Scientist: What surface does this nanobody cover on its target, Golgi-associated plant pathogenesis-related protein 1 from Rhabditida?

The target is: MSLDSAAFCQQILEAHNRLRQQHGSPALTMSSDLSEQAQHWAEKLAARRHLAYCELPGIGENITFFPIWIDGEKVVEHWYSENMKYEYDTPGWQAGTNYFTQIVWKTTEEIGVGRAFVLPDTTDGNADMTTHAGNLNEQVVVAFYRPAGNNNRVGQFAANVHKPTNVNSIGQE

The starting nanobody, numbered sequentially, is: QLQLVESGGGLVQAGGSMRLSCAASRNFGIRSMGWHRQAPGKQRELVAKIIFEWPEESDSVKGRFTISRDNTKNTVYLQMNSLKVEDTAVYYCAAQLEDSFPNYWGQGTQVTVSS

The two are predicted to dock like this:
């Protein structure tokens, strides 16, 4: 199974940077220490089978459980799809848009990526009955960002989340 | 709090078709919806689940059952074709919210397949 985790992480980085360029944000670099932390958290979430944020100080987080066959580009497309709900003319925190705003957050510099596969559970020793019966194969993907985006202080969203340019949409057919 | 209202179900001859529906009381923030079934004396099992926009059916029904979602009504459907007597069960709709992991469950609807 994928074991090609390096390719998966590279897909996530490249998709972020393509979208960031469209929004006027500098490219992210992959951070090995953030990736180690993201990987550790992903493994904990896969074992617990439920979402929880790590809440590391100064670190942003995008975390989602996906079907196992989803590749890194689709992960980022899913997070980015929230852009359709974001109202640029009233910048600020807006419900259901935080995955998107973190992707394009201008002052974020680094990303770390981890993922883990959700193991089948044959029902023993776990109180969460809903995820243990008849599970379909899933993976949890954790992206950590430094410095964190989504700072809700006055002016921060306006400074960090900009409208996209149309340059790349013309070339995509 | 999320409420799920199921409809459909009933008696059908083997080889026939039936469509179940489940409407959620909330039209946003739902990570997944799906169908489980429980035959008498057996454990409840997953039949099909749609996570965001990605459907998947269990191996036991793949090719015969299809799950789909109506974006405008926040309703999920289970189209059941080529029904077999072994598909007889109570079918339960289930959903997970993006921020809450336990399933919310519907009341269940009986599907009975006669030979």

Colleague: It covers a largely hydrophobic patch around target Phe66, Pro67, Trp69 and Ile70, along with His78, Leu136, Glu138 and Arg49. All structures and binding effects here are computed, not measured.

Scientist: Could you help me understand how Ile51Thr with Phe52Thr affects recognition?

Colleague: Predicted recognition suffers greatly. In the binder's CDR2, Ile51 rests against target Pro67 and Glu138, and Phe52 against target Thr64 and His78. The variant has no reliable placement, perhaps because threonines offer too little hydrophobic surface. The start remains our baseline.

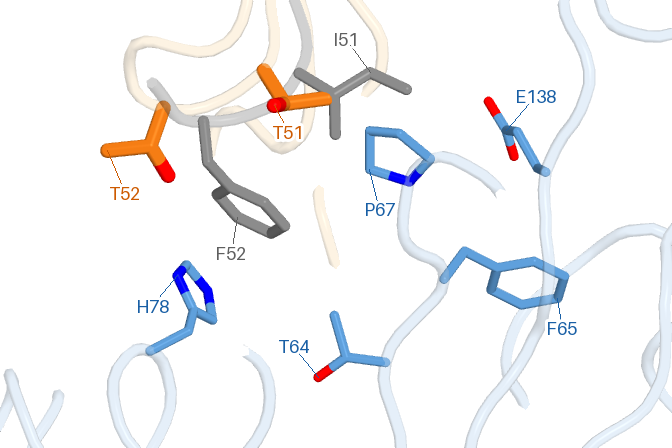
Ile51Thr and Phe52Thr overlaid near target Pro67 and His78, with old side chains gray, new ones orange and target residues blue. Throughout, dashed lines are the polar contacts of just the one model drawn; the text follows the consensus of the predictions, so the two can differ.

Scientist: What happens to binding with Arg31His and Ile51Val?

Colleague: It is predicted to improve, making this the baseline. The binder shifts, and CDR1 position 31 trades a salt bridge with target Glu138 for packing on target Phe65 and a hydrogen bond to its backbone. The smaller Val51 still meets target Pro67. Either replacement could be responsible.

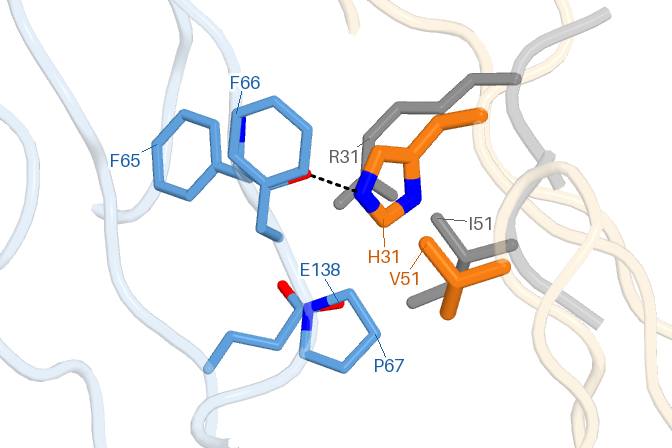
Arg31His and Ile51Val beside target Phe65, Pro67 and Glu138.

Scientist: How do Trp54Ile, Gln96Ser, Glu98Gly and Pro102Gln alter recognition?

Colleague: Modelled recognition worsens sharply, with no dependable pose. Binder Trp54 spans target Phe66, Pro67, Trp69, Ile70 and His78, while the other three, in CDR3, make little contact. Losing the broad ring is the likeliest cause.

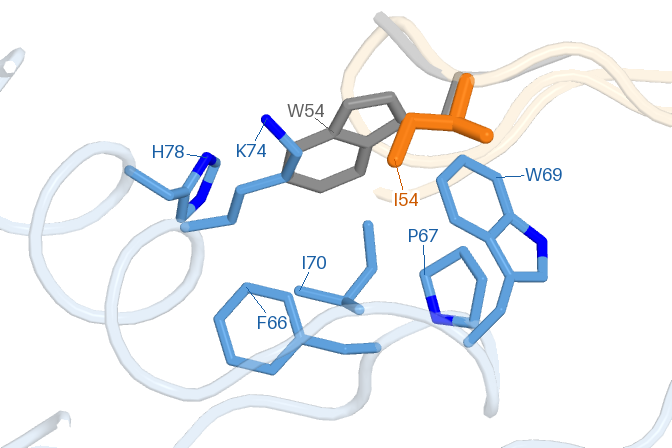
Trp54Ile overlaid near target Phe66, Trp69 and Ile70.

Scientist: Do Val51Tyr and Phe101Ser weaken binding?

Colleague: Yes, predicted binding falls steeply, and the placement becomes uncertain. Tyrosine may crowd target Pro67, while serine in CDR3 probably cannot replace phenylalanine's packing against target Arg49 and His50.

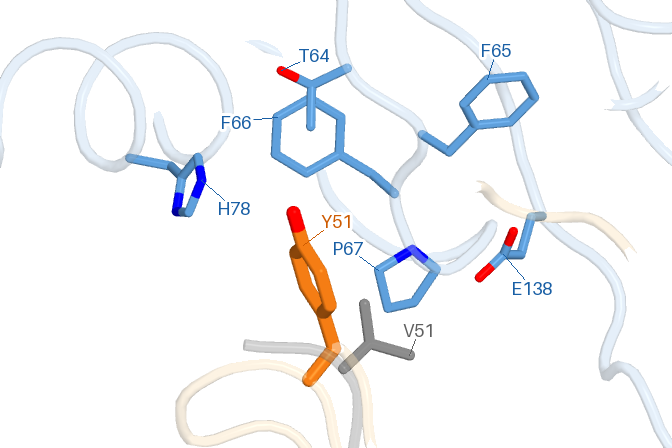
Val51Tyr overlaid near target Pro67 and Glu138.

Scientist: Tell me how Val51Ile, Trp54Phe, Glu98Tyr and Asn103Asp alter the interaction.

Colleague: The computed interaction is greatly diminished, without a trustworthy pose. Binder positions 98 and 103 only graze the target, so I suspect the reshaped packing of 51 and 54 around target Pro67.

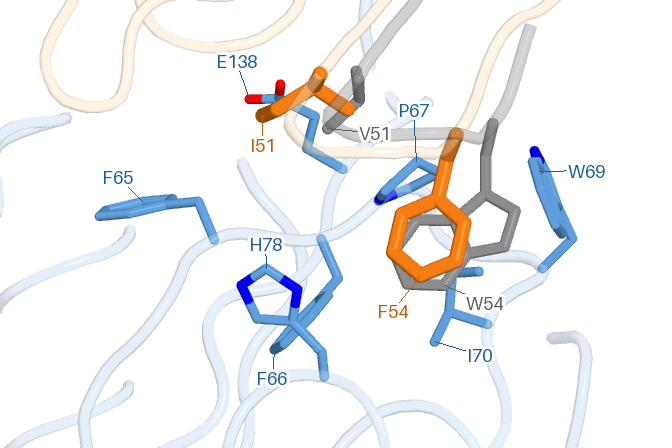
Trp54Phe and Val51Ile beside target Phe66, Pro67 and Trp69.

Scientist: Could you explain the effect of Asp99Met on recognition?

Colleague: Predicted recognition looks essentially the same. This CDR3 aspartate skims target Leu51, whereas methionine lies against target Leu51 and Tyr53. The extra contact brings no evident benefit, so Asp99 stays.

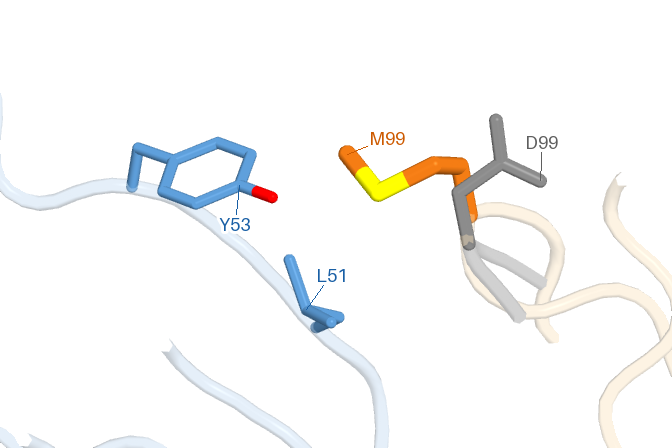
Asp99Met beside target Leu51 and Tyr53.

Scientist: What if we go with His31Arg, Val51Leu, Phe52Gly and Trp54Phe?

Colleague: Expected binding gets much weaker, and no convincing pose emerges. Glycine removes the side chain that meets target Thr64 and His78, while positions 51 and 54 change shape beside target Pro67. Together that may dismantle CDR2's packing.

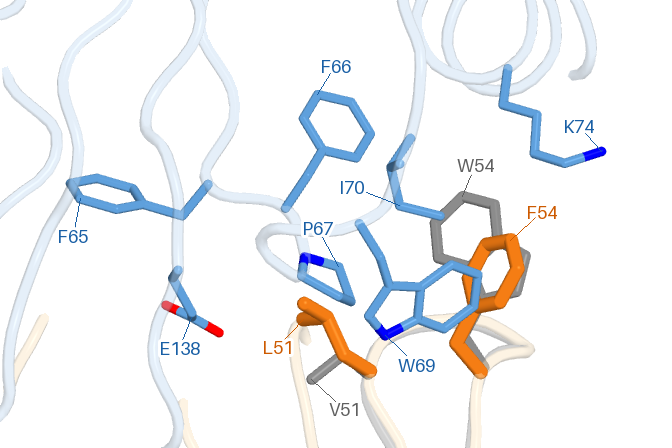
Trp54Phe and Val51Leu overlaid near target Pro67 and Trp69.

Scientist: How does Glu56Gly change recognition?

Colleague: Predicted recognition improves, and Gly56 joins the baseline. The CDR2 glutamate leans on target Leu136; glycine only brushes it. The binder shifts, and its Glu57 gains a backbone hydrogen bond to target Asn135, while its His31 loses the bond to target Phe65. Removing a charge beside leucine, or freeing the backbone, may allow a better fit.

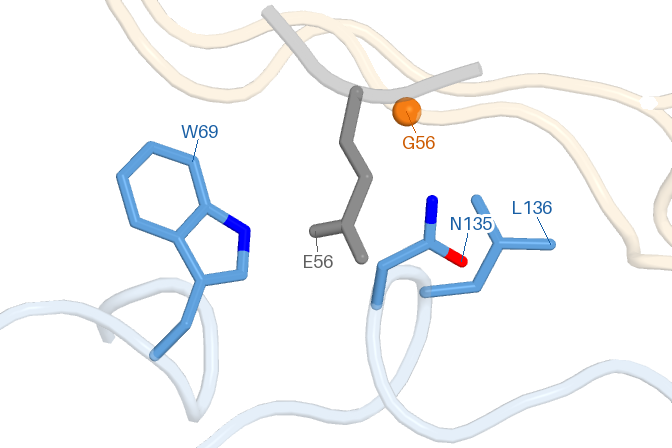
Glu56Gly beside target Trp69, Asn135 and Leu136.

Scientist: Do Lys49Phe, Glu53Asn, Glu57Gln and Glu98Lys weaken binding?

Colleague: Yes, severely in the prediction, leaving the pose unresolved. Binder Lys49 forms a salt bridge with target Glu138 and a hydrogen bond to target Leu136's backbone. Phenylalanine can do neither, which may matter most, since binder Glu57 bonds through its backbone and the other two hardly touch.

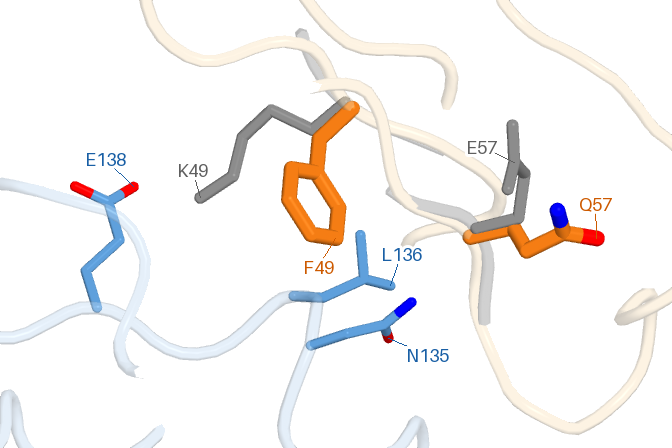
Lys49Phe and Glu57Gln overlaid near target Asn135, Leu136 and Glu138.

Scientist: Describe how Lys49Asp, Phe52Arg, Gly56Ala and Phe101Met alter the interaction.

Colleague: The modelled interaction is much diminished, with no credible placement. Aspartate could repel target Glu138, and arginine brings charge where a ring meets target Thr64 and His78. Neither effect is isolated.

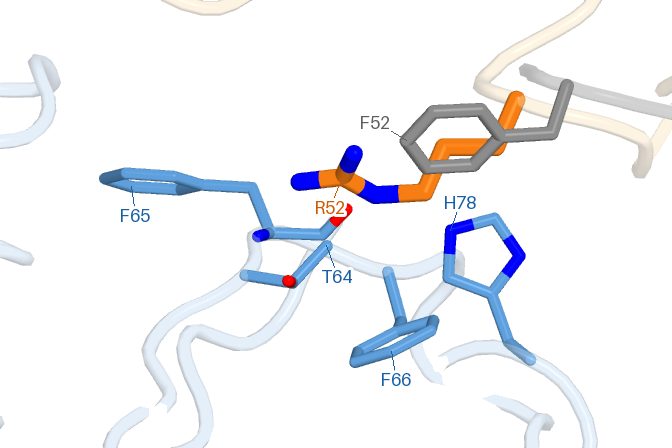
Phe52Arg overlaid near target Thr64 and His78.

Scientist: I wonder what Phe101Leu does to recognition.

Colleague: It is predicted to stay about level. Leucine sits against target His50 as phenylalanine does, suggesting an aromatic ring is unnecessary here. The baseline keeps Phe101.

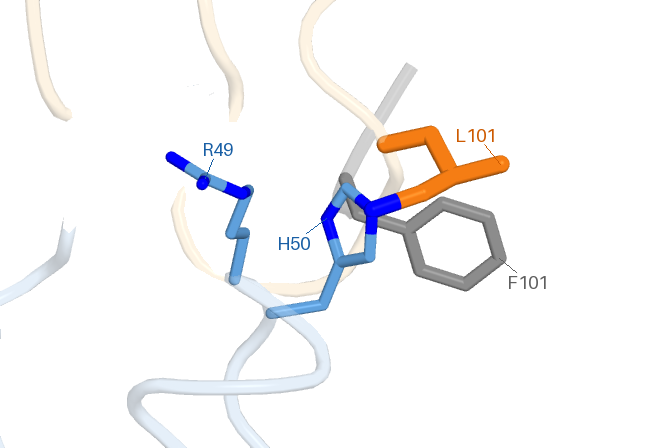
Phe101Leu beside target Arg49 and His50.

Scientist: What happens with Trp54Phe and Pro55Glu?

Colleague: Predicted binding gets weaker. Phenylalanine keeps the hydrophobic contacts but loses target His78, while position 55 still just grazes target Trp69. New hydrogen bonds from binder Glu53 and Asn103 to target His78 and Asp124, respectively, apparently cannot compensate. The smaller ring or the loss of proline's rigidity could be responsible.

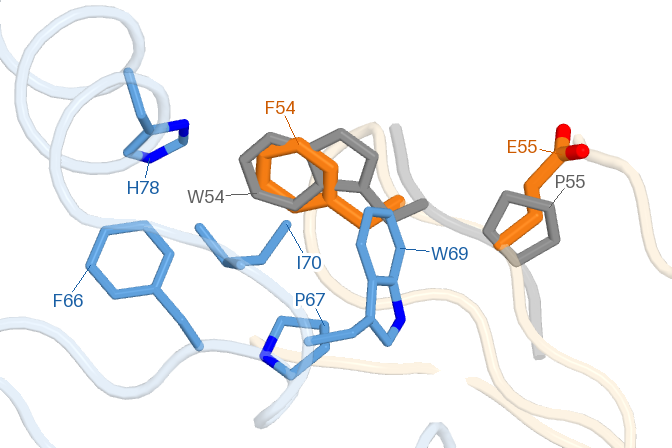
Trp54Phe and Pro55Glu beside target Trp69 and His78.

Scientist: How do Lys49His and Trp54Val alter recognition?

Colleague: Computed recognition worsens greatly, and the binder cannot be placed reliably. Histidine, shorter and mostly neutral, probably forfeits the salt bridge to target Glu138, and valine can cover little of the patch beneath tryptophan.

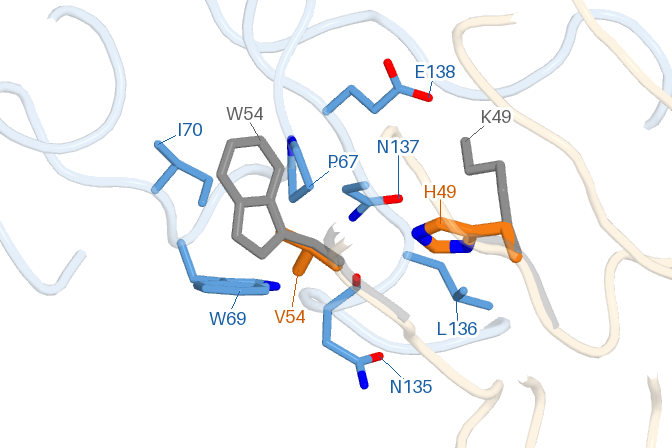
Trp54Val and Lys49His overlaid near target Trp69, Leu136 and Glu138.

Scientist: Do Lys49Glu, Gly56Gln, Ser58Leu and Phe101Asn weaken binding?

Colleague: Yes, predicted binding is far weaker. In a shifted pose, binder Glu49 bonds to target Asn135 in place of lysine's links to target Leu136 and Glu138. Binder Glu57 loses its backbone bond, and Asn101 scarcely reaches target His50. These losses plausibly add up.

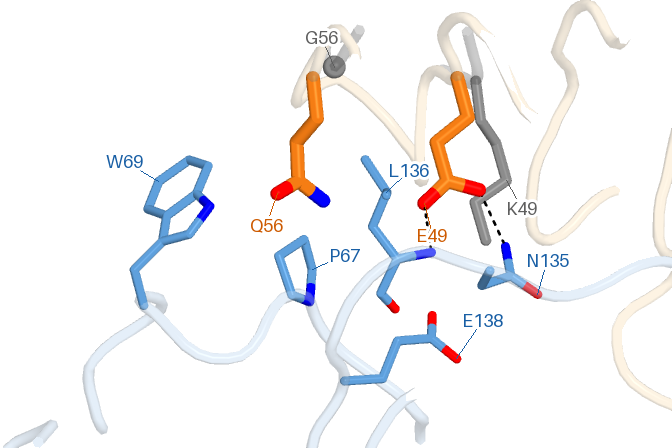
Lys49Glu and Gly56Gln beside target Asn135, Leu136 and Glu138.

Scientist: Tell me how His31Val with Phe101Gln changes the interaction.

Colleague: The predicted interaction is heavily diminished, and the binder moves. Its His31 touches target Phe65 and hydrogen-bonds to target Glu138, whereas valine finds no steady partner. Glutamine largely gives up the packing on target His50. Either loss could matter.

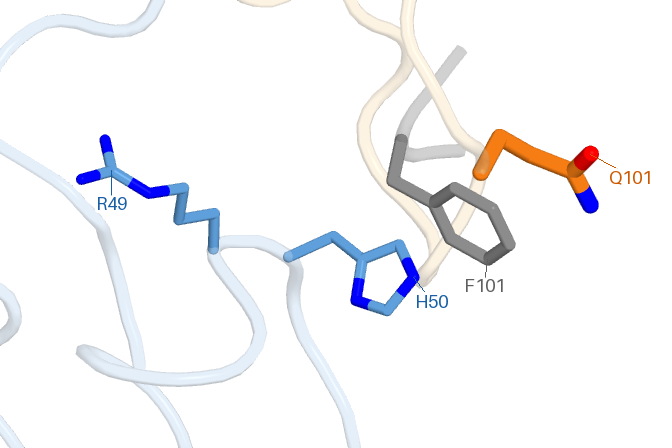
Phe101Gln beside target Arg49 and His50.

Scientist: Could you help me understand how His31Arg, Phe52Leu, Phe101Leu and Pro102Arg affect recognition?

Colleague: Predicted recognition improves, giving a new baseline. In a shifted pose, binder Arg31 both salt-bridges target Glu138 and hydrogen-bonds to target Phe65's backbone. Leu52 meets target Phe66 and His78, and binder Glu53 gains a hydrogen bond to that histidine. Leu101 leaves target His50 for target Arg49, Phe65 and Val118, bonding backbone to backbone with Arg49. Binder position 102 still makes no lasting contact. This trial cannot credit any single replacement.

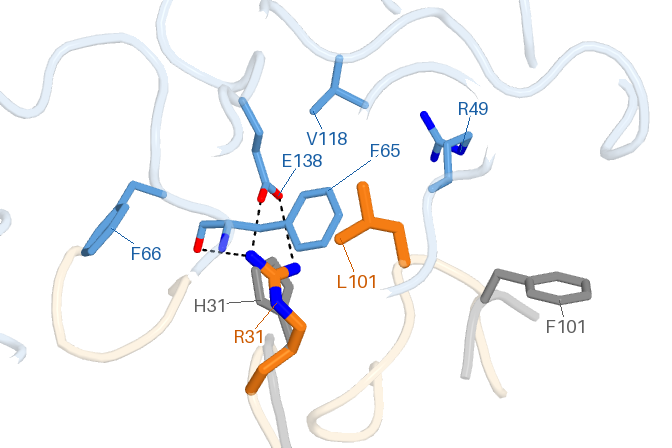
Phe101Leu and His31Arg near target Arg49, Phe65 and Glu138, with the old binder laid onto the new pose.

Scientist: Which design ranks best overall?

Colleague: That one, with predicted binding far better than the start's. It differs by Ile51Val, Phe52Leu, Glu56Gly, Phe101Leu and Pro102Arg.

Its sequence is: QLQLVESGGGLVQAGGSMRLSCAASRNFGIRSMGWHRQAPGKQRELVAKIVLEWPGESDSVKGRFTISRDNTKNTVYLQMNSLKVEDTAVYYCAAQLEDSLRNYWGQGTQVTVSS

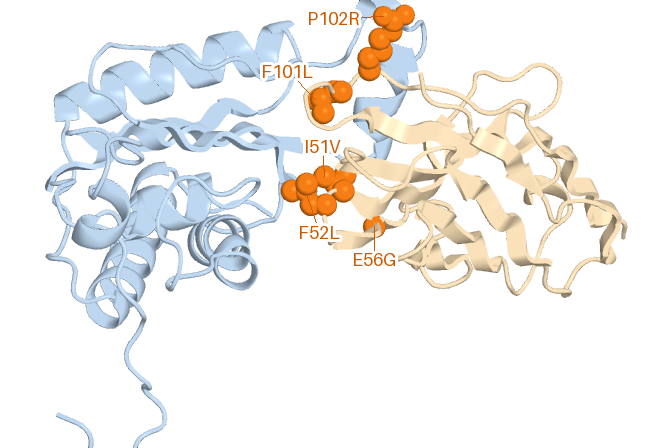
The final complex, with the target pale blue, the binder pale orange and side chains that differ from the start as orange spheres.

Scientist: So what does this target want from a binder?

Colleague: The predictions favor a hydrophobic CDR2: tryptophan at 54 across the target patch around Pro67 and Trp69, compact valine at 51, and leucine or phenylalanine at 52 against target His78. Around that, they favor binder Lys49 and arginine or histidine at 31 facing target Glu138, glycine at 56 near target Leu136, and leucine or phenylalanine at 101 against the target loop carrying Arg49 and His50.

They disfavor shrinking binder Trp54, removing the positive charge at 49, or putting polar side chains at 51, 52 or 101. Those warnings come from combined replacements, so each is an inference; only Glu56Gly shows a predicted gain on its own.